Antibody edits against a LexA repressor DNA-binding domain-containing protein

The chemical problem at this site was how to fit a surface where acidic and basic side chains crowd around glycine-rich loops. Any charge brought in risked meeting its own kind, while the glycines offered little but backbone. The target was a bacterial LexA repressor DNA-binding domain-containing protein, possibly just one domain of it, and the binder was an antibody Fv.

Target: MNLSAAQNDALKWLRERGGDGCFDNNGIVLAGGETAPIMRATWNALRDLGLIEFYNPRPDRKGRGRIRIAQSQAAGV

Starting Fv: VH: EVQLVESGGGLVQPGGSLRLSCAASGFTISDGNMHWVRKAPGKGLEWVARIFISEGKTRYADSVKGRFTISADTSKNTAYLQMNSLRAEDTAVYYCSRIKWENNEWTSYWGQGTLVTVSS VL: DIQMTQSPSSLSASVGDRVTITCRASQDVDDEVAWYQEKPGKAPKLLIYSADNLKSGVPSRFSGSRSGTDFTLTISSLQPEDFATYYCQQQYSKVFTFGQGTKVEIK

Folding the sequences together gives this model.
């Protein structure tokens, strides 16, 4: 799978901070006490590729909640 | 198997210096984080410092800022805590710790701890 | 820095009791709170991450919850092996902070 530089940077950024984070009120990813310098479109593309997941949605944040690095389901099933 | 092993603790006089090491095995530290946490006698846990190793980005608790430096050497797969201007209140067991998303959950790895005693 | 005010500082309870430990954050930390168990001579053990996610291998009698800036660790039926000190930790700000700890003693 060939990822863009921005997509690789986003995965590396999140992985380095523990692979799990949340969306703040502005829709910016926060992990490890830091806000990500990563555009929302990049996170959306990674989700569409199945490489990250959005979960625990919160209605007061436009359905946003948390974000995590996806675990492969195909290898285990 | 993931292991973290701290070393470098010992007895040191106030004003002295000591360097702690956290040797990692079972994974490569270069794309990750490392934290130092301490527990002083009769006190609770205190977070001390962390590094995001790829970026070299560091943060420190106010109690140690300016005196302690966290670093990593990826070629040795080891993180460090350089402790300068040591005080009696720095006496504690020091743990290194790493946070990783693994097997669809958050995992926290810890070493066994190394004792630092700052005493005249 | 974000303060985590943990209560009680200690408690004594019987086997089978429901135990509740609380932490209040001094400002919003979203759900970026972990709970740790510490036993003498051993490194801390992660029980709960992201406020309410139980770590695999941790007994189901442990649970976590959040209400605003108030966080709770509950042990639904205390067991003898649960004698330990418990800490909350916020991971929201650039400087992580622990609560002061709650020592749980079995009576």
């Amino acid at each position: 799978m060939n990822l863009s530089a921005a997509q690789n940077d986003a995965l590396k950024w999140l992985r380095e901070r523990g692979g799990d984070g949340c969306f703040d009120n502005n829709g910016i990813v926060l992990a490890g006490g830091e806000t990500a310098p990563i555009m929302r479109a990049t996170w959306n593309a990674l989700r569409d590729l199945g490489l990250i997941e959005f979960y625990n949605p919160r209605p007061d944040r436009k359905g946003r909640g948390r974000i995590r690095i996806a675990q492969s389901q195909a290898a285990g099933v | 198997e993931v292991q973290l092993v701290e070393s470098g603790g010992g007895l040191v006089q106030p004003g002295g210096s000591l360097r702690l090491s956290c040797a990692a095995s079972g994974f490569t530290i270069s794309d990750g984080n490392m934290h130092w946490v301490r527990k002083a006698p009769g006190k609770g846990l205190e977070w001390v410092a962390r590094i995001f190793i790829s970026e070299g980005k560091t943060r420190y608790a106010d109690s140690v800022k300016g005196r302690f430096t966290i670093s990593a050497d990826t070629s040795k797969n080891t993180a460090y805590l350089q402790m300068n201007s040591l005080r009696a209140e720095d006496t504690a067991v020091y743990y290194c710790s790493r946070i990783k998303w693994e097997n669809n959950e958050w995992t926290s790895y810890w070493g066994q701890g190394t004792l630092v005693t700052v005493s005249s | 820095d974000i303060q985590m005010t943990q209560s009680p500082s200690s408690l004594s309870a019987s086997v089978g009791d429901r135990v509740t430990i609380t932490c209040r954050a001094s400002q919003d930390v979203d759900d970026e709170v972990a709970w740790y168990q510490e036993k003498p001579g051993k490194a801390p053990k992660l029980l709960i991450y992201s406020a309410d996610n139980l770590k695999s291998g941790v007994p189901s009698r442990f649970s976590g919850s959040r209400s605003g800036t108030d966080f709770t660790l509950t042990i639904s039926s205390l067991q003898p092996e649960d004698f330990a000190t418990y800490y909350c930790q916020q991971q929201y700000s650039k400087v992580f902070t622990f609560g002061q700890g709650t020592k749980v003693e079995i009576k």

Residues are numbered sequentially along each chain, without an antibody numbering scheme. All structures and effects on binding were computed rather than measured, and may be mistaken. Each mutant was made from, and compared with, the best design so far, called the incumbent.

1. Phenylalanine in place of heavy-chain Asn33 was predicted to be very harmful. The asparagine, in CDR-H1, had hydrogen-bonded to the backbone of target Glu16. A phenyl ring cannot make that bond and needs more room, though the mutant gave no reliable pose in which to examine either explanation.

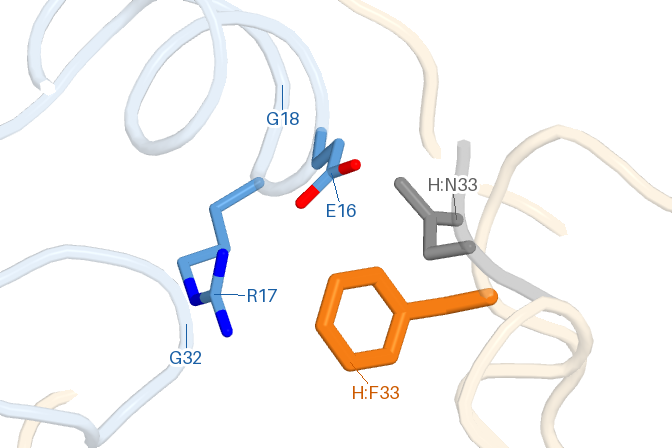
Phenylalanine in place of heavy-chain Asn33 near target Glu16, Arg17 and Gly18, with the old side chain gray, the new one orange and the target's residues blue. These views use one predicted model apiece and draw its polar contacts as dashes; the text goes by what most predictions agree on, which may be fewer bonds.

2. Threonine in place of heavy-chain Asn33, with tyrosine in place of heavy-chain Glu55, was also predicted to be severely harmful. The edits removed the side chain that bonded to target Glu16 and a CDR-H2 salt bridge to target Arg17. No trustworthy pose emerged, and the blame could not be divided.

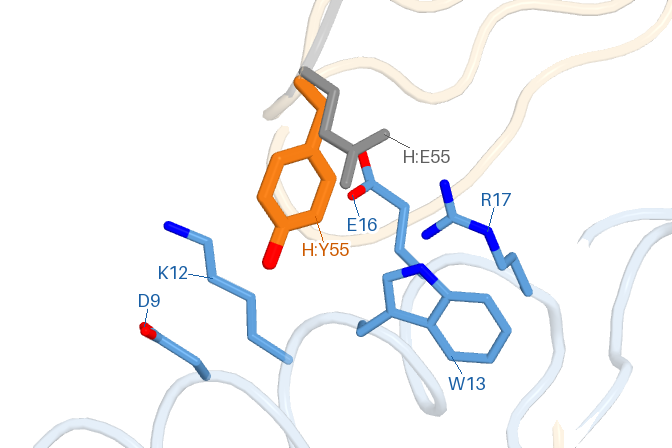
Tyrosine in place of heavy-chain Glu55, laid onto the incumbent's pose, near target Trp13, Glu16 and Arg17.

3. Tyrosine in place of heavy-chain Gly32 and leucine in place of heavy-chain Phe52 were together predicted to be very harmful. The glycine had only grazed target Glu16, whereas the phenylalanine had rested against target Glu16, Arg17, Gly32 and Glu34. Added bulk or lost packing might have been responsible, but the mutant could not be placed reliably.

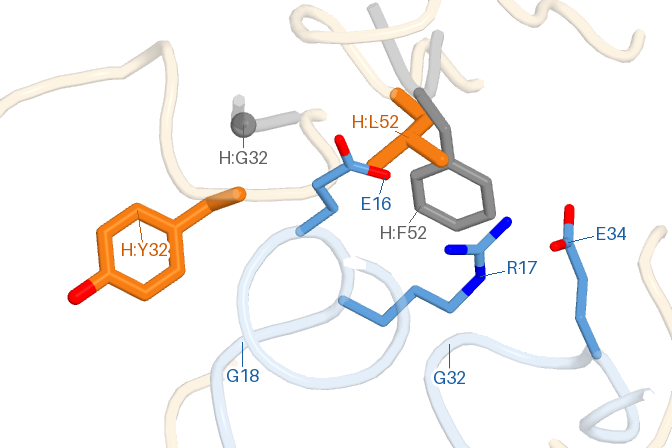
Tyrosine and leucine in place of heavy-chain Gly32 and Phe52, near target Glu16, Arg17, Gly32 and Glu34.

4. On its own, glycine in place of heavy-chain Phe52 was predicted to be highly harmful. Again the pose was uncertain. Deleting the side chain presumably emptied the space between target Arg17 and Glu34, and may have loosened CDR-H2.

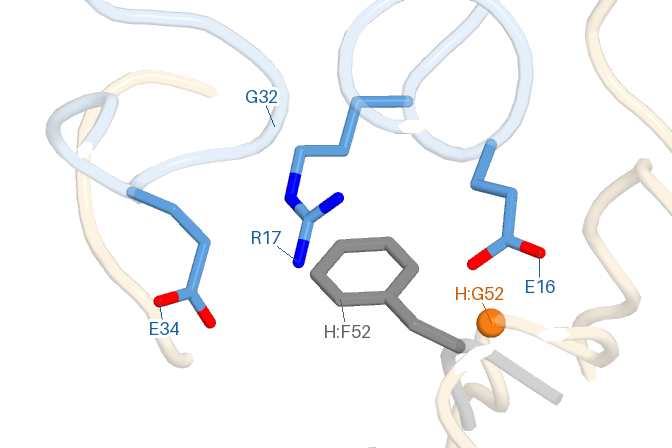
Glycine in place of heavy-chain Phe52, near target Glu16, Arg17, Gly32 and Glu34.

5. Tyrosine in place of light-chain Asp31 was predicted to be very helpful, and this mutant became the incumbent. The CDR-L1 aspartate had formed a salt bridge with target Arg66. The tyrosine instead lay against target Arg58 and Asp60, hydrogen-bonding to the latter, while light-chain Ser50 gained hydrogen bonds to target Arg66 and the Arg58 backbone. A broad ring with a polar tip apparently suited this loop better than another acid.

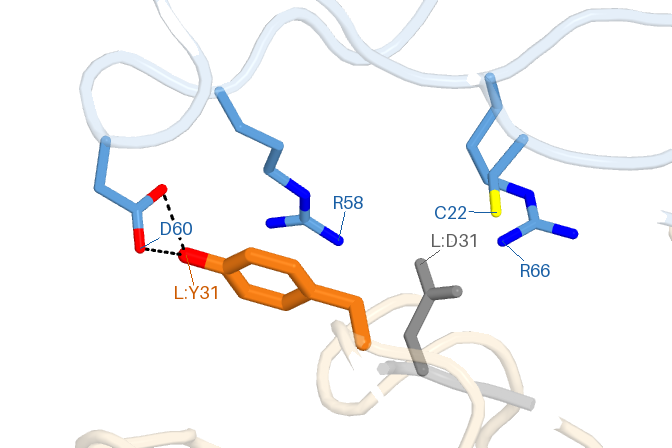
Tyrosine in place of light-chain Asp31, near target Arg58, Asp60 and Arg66.

6. Arginine in place of heavy-chain Gly32, paired with serine in place of light-chain Asp30, was predicted to be harmless but no improvement, so the incumbent stayed. The arginine packed against target Arg15, at the price of bringing like charges together, and the serine gave up a salt bridge to target Arg61. New packing may have offset the poorer electrostatics.

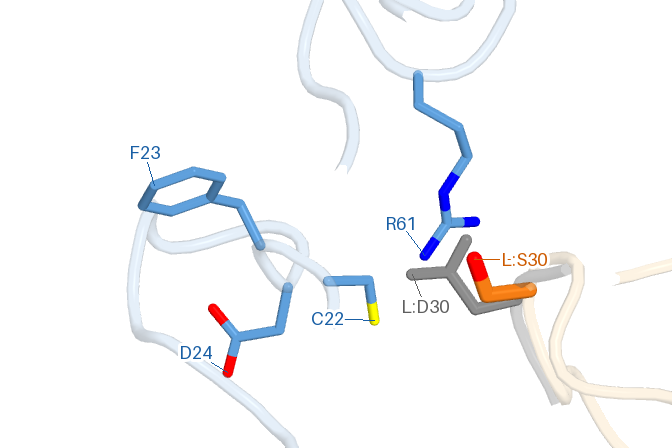
Serine in place of light-chain Asp30, near target Cys22, Asp24 and Arg61.

7. Tyrosine in place of heavy-chain Phe52 and arginine in place of heavy-chain Trp106 were jointly predicted to be helpful, and both were carried forward. The tyrosine kept most of the old packing and added a hydrogen bond to the backbone of target Gly32. In CDR-H3, where tryptophan had leaned on target Asp20, arginine hydrogen-bonded to the backbone of target Gly18 and Asp20. Both edits supplied donors suited to exposed loop carbonyls, so neither could claim the gain alone.

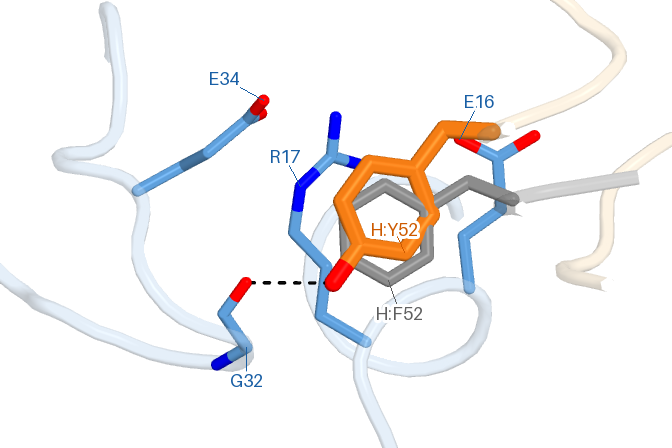
Tyrosine in place of heavy-chain Phe52, near target Glu16, Arg17, Gly32 and Glu34.

8. Arginine in place of heavy-chain Tyr52 was predicted to be strongly harmful. It formed a salt bridge with target Glu34, but lost the packing and hydrogen bond at target Gly32 and put a positive charge beside target Arg17. Heavy-chain Asp31 also let go of target Lys12. Repulsion and lost fit probably outweighed the new ion pair.

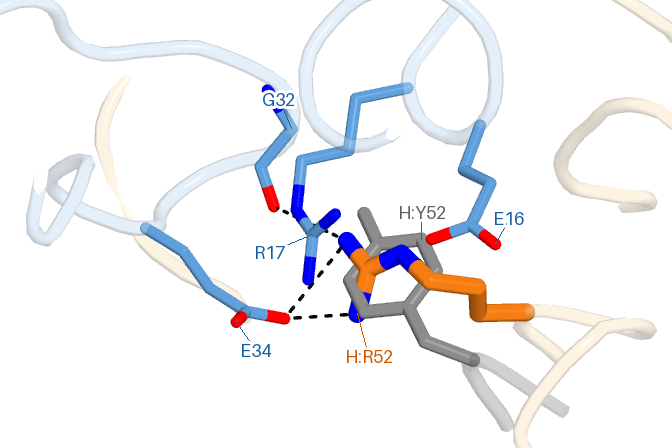
Arginine in place of heavy-chain Tyr52, near target Arg17, Gly32 and Glu34.

9. The mutant with threonine in place of heavy-chain Ser54 and tyrosine in place of light-chain Glu32 was predicted to be harmful. The threonine still hydrogen-bonded to target Glu16 and also touched target Lys12. The tyrosine spread from the glutamate's contact, target Cys22, onto target Gly21, Leu30 and Ala31, making backbone hydrogen bonds too. These richer contacts did not explain the decline.

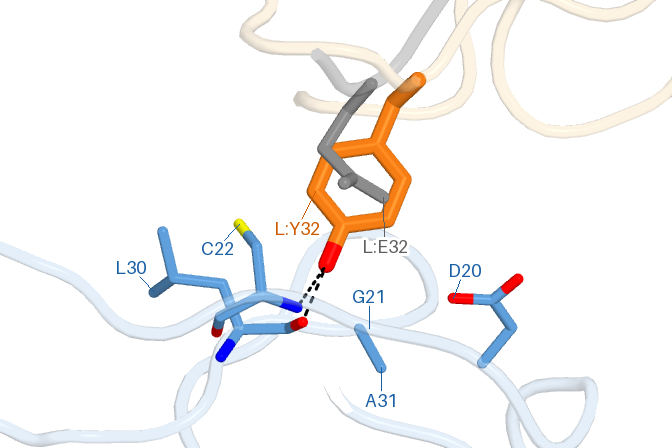
Tyrosine in place of light-chain Glu32, near target Gly21, Cys22, Leu30 and Ala31.

10. Glutamate in place of heavy-chain Arg50, together with tyrosine in place of heavy-chain Asn104, was predicted to be harmful. Reversing the charge broke a salt bridge to target Glu34, although heavy-chain Arg59 stepped in. The new tyrosine kept the contact with target Gln71 and reached target Ala70 and Glu53. Meanwhile heavy-chain Tyr52 came away from target Gly32 and Glu34, which may have cost more.

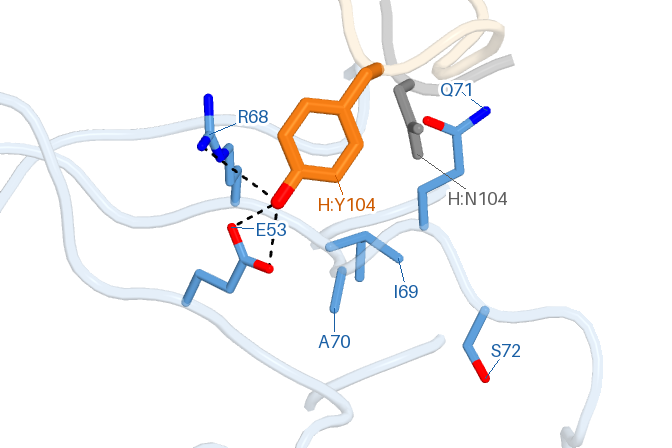
Tyrosine in place of heavy-chain Asn104, near target Glu53, Ala70 and Gln71.

11. Aspartate in place of heavy-chain Tyr52 and valine in place of light-chain Ser93 were predicted to be harmless, leaving the incumbent in place. The aspartate traded the ring's contacts at target Gly32 for a salt bridge to target Arg17, despite the nearby target Glu34. The valine, like the serine, only brushed the target. The pose shifted, suggesting that an acid could substitute for the ring through a different fit.

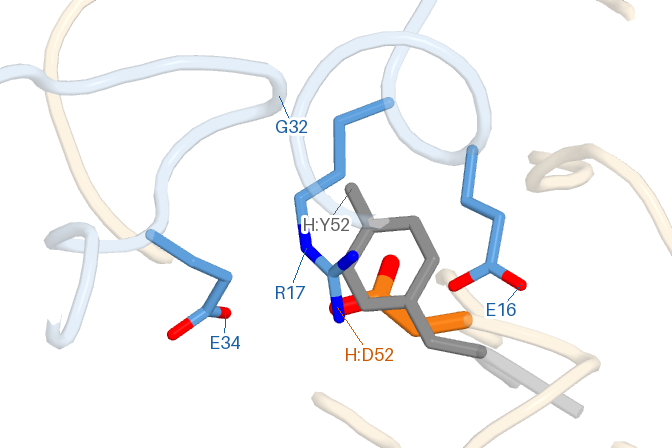
Aspartate in place of heavy-chain Tyr52, near target Arg17, Gly32 and Glu34.

12. Aspartate in place of heavy-chain Asn33, combined with leucine in place of heavy-chain Arg106, was predicted to be harmful. The pose moved, and neither new residue held a lasting contact. Neither side chain could donate a hydrogen bond, which plausibly explained the loss of the links to the backbone of target Glu16, Gly18 and Asp20.

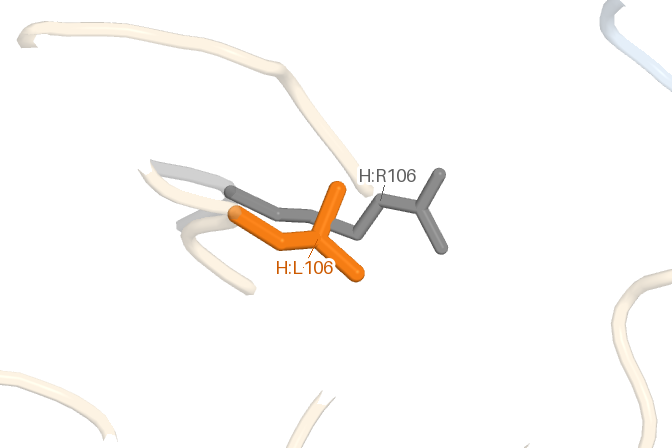
Leucine in place of heavy-chain Arg106, with the old binder laid onto the new pose and no target residue close enough to draw.

13. Aspartate in place of heavy-chain Glu55 and threonine in place of light-chain Asn53 were predicted to be helpful, giving a new incumbent. The shorter acid kept the salt bridge to target Arg17 without crowding target Glu16 and Glu34, and heavy-chain Lys57 and Arg59 engaged that same Glu34. The threonine lost the asparagine's faint contacts with target Tyr55 and Arg66. Reduced repulsion was a plausible cause, though the edits were never separated.

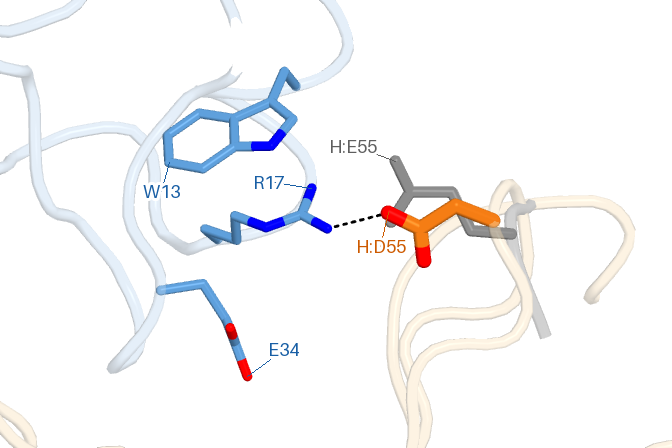
Aspartate in place of heavy-chain Glu55, near target Trp13, Arg17 and Glu34.

14. Tyrosines in place of light-chain Glu32 and Ser50 were predicted to be very harmful. The first exchanged a salt bridge to target Arg66 for hydrogen bonds along target Asp20, Gly21 and Cys22. The second packed against target Asp20, to which the serine had hydrogen-bonded, and reached the target Gly18 backbone. Heavy-chain Arg106 and light-chain Gln91 lost their backbone bonds to target Asp20 and Gly33, respectively, so the rings may have displaced better partners.

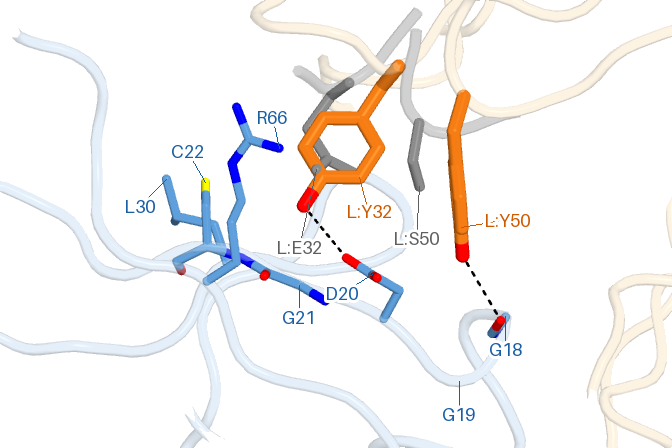
Tyrosines in place of light-chain Glu32 and Ser50, near target Gly18, Asp20, Cys22 and Arg66.

15. With tyrosine in place of heavy-chain Gly32 and leucine in place of heavy-chain Arg106, the mutant was predicted to be harmful. By now the glycine's backbone had been hydrogen-bonding to target Glu16. In the shifted pose neither replacement stayed in touch with the target, and heavy-chain Asn33 lost its bond as well. The hold on the target backbone from Glu16 to Asp20 seemed to have slipped.

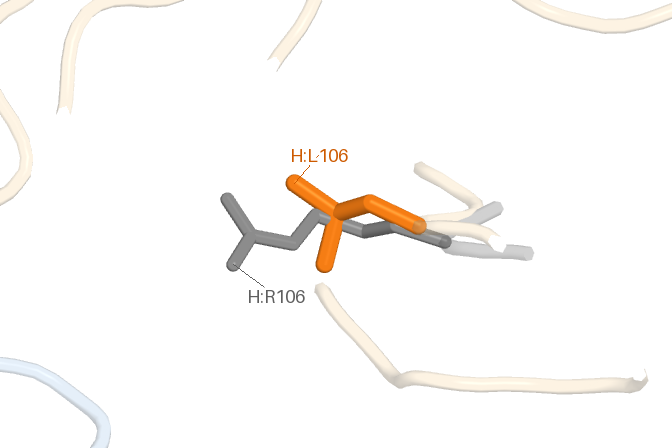
Leucine in place of heavy-chain Arg106, with the previous binder laid onto the new pose and no target residue near enough to show.

16. Phenylalanine in place of light-chain Tyr92 was predicted to be harmless, and the incumbent was retained. Either ring, in CDR-L3, packed against target Cys22 and Leu30. The hydroxyl appeared dispensable on this nonpolar patch.

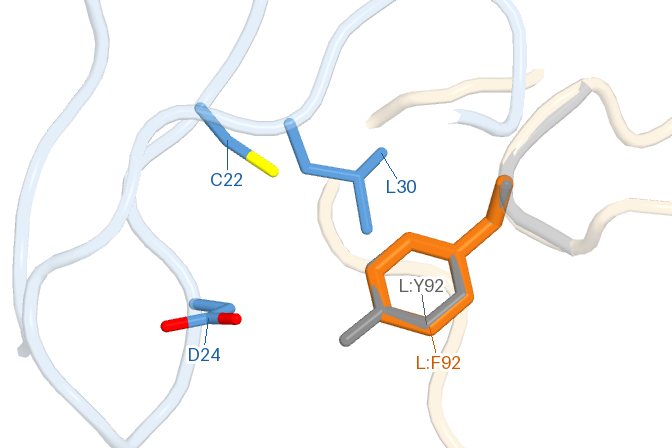
Phenylalanine in place of light-chain Tyr92, near target Cys22, Asp24 and Leu30.

17. Phenylalanine in place of heavy-chain Tyr52 and aspartate in place of light-chain Tyr31, both reversions to the start, were predicted to be harmful. The phenylalanine kept the packing but lost the hydrogen bond to target Gly32. The aspartate made salt bridges to target Arg58 and Arg66 but no longer covered target Pro57. Heavy-chain Arg106 also lost its bond to target Gly18. The ion pairs apparently did not repay these losses.

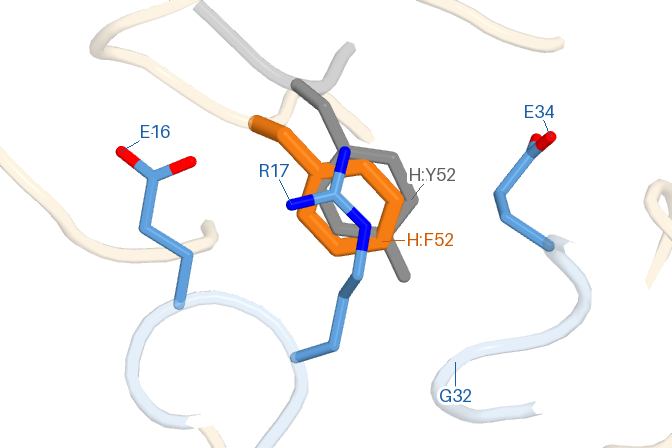
Phenylalanine in place of heavy-chain Tyr52, near target Arg17, Gly32 and Glu34.

18. Phenylalanine in place of heavy-chain Arg106, with tyrosine in place of light-chain Asp30, was predicted to be severely harmful. The phenylalanine lay on target Gly18 and Asp20 but could not hydrogen-bond to them. The tyrosine packed against target Asp24 and Arg64, abandoning the aspartate's salt bridges to target Arg58 and Arg66. Packing seemed a poor exchange for these polar contacts, though either edit could have dominated.

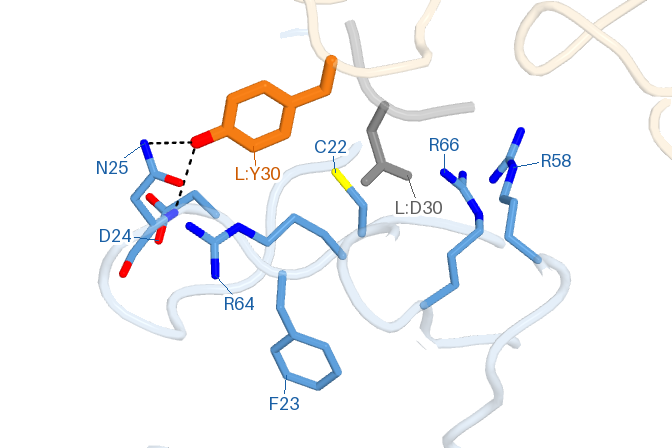
Tyrosine in place of light-chain Asp30, near target Asp24, Arg58, Arg64 and Arg66.

The best design overall was mutant 13, which had a confidently modelled interface and was predicted to be far better than the start. It carried heavy-chain Tyr52, Asp55 and Arg106, and light-chain Tyr31 and Thr53.

Final Fv: VH: EVQLVESGGGLVQPGGSLRLSCAASGFTISDGNMHWVRKAPGKGLEWVARIYISDGKTRYADSVKGRFTISADTSKNTAYLQMNSLRAEDTAVYYCSRIKWENNERTSYWGQGTLVTVSS VL: DIQMTQSPSSLSASVGDRVTITCRASQDVDYEVAWYQEKPGKAPKLLIYSADTLKSGVPSRFSGSRSGTDFTLTISSLQPEDFATYYCQQQYSKVFTFGQGTKVEIK

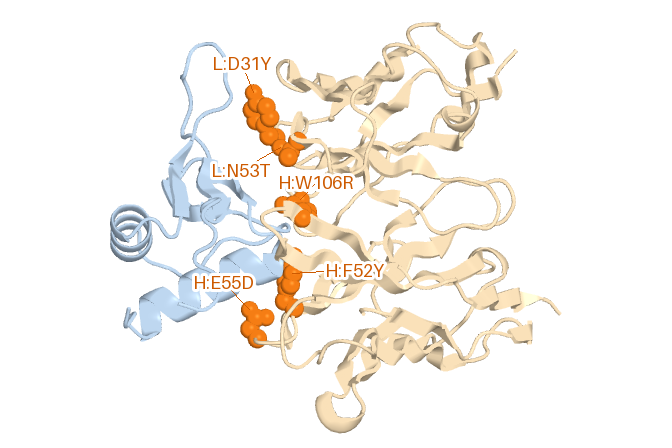
The final complex, with the target pale blue, the binder pale orange and the side chains that differ from the start as orange spheres.

Against this target, the predictions favored hydrogen-bond donors facing exposed backbone: heavy-chain Asn33 at target Glu16, Tyr52 at target Gly32, and Arg106 at target Gly18 and Asp20. They favored a short acid at heavy-chain 55 for target Arg17, and basic heavy-chain residues 50, 57 and 59 around target Glu34. The design kept its light-chain acids at 30 and 32, facing target Arg58 and Arg66, but the clearest single gain came from tyrosine between them at 31. Heavy-chain Trp101 covered target Gly18 and Gly19, and either tyrosine or phenylalanine served at light-chain 92 against target Cys22 and Leu30.

The predictions argued against phenylalanine at heavy-chain 33 and against glycine or arginine at heavy-chain 52, although aspartate there was tolerated in a shifted pose. On the weaker evidence of paired edits, they also disfavored leucine or phenylalanine at heavy-chain 106, an acid at heavy-chain 50, and tyrosine at light-chain 30, 32 or 50, even where the ring added contacts.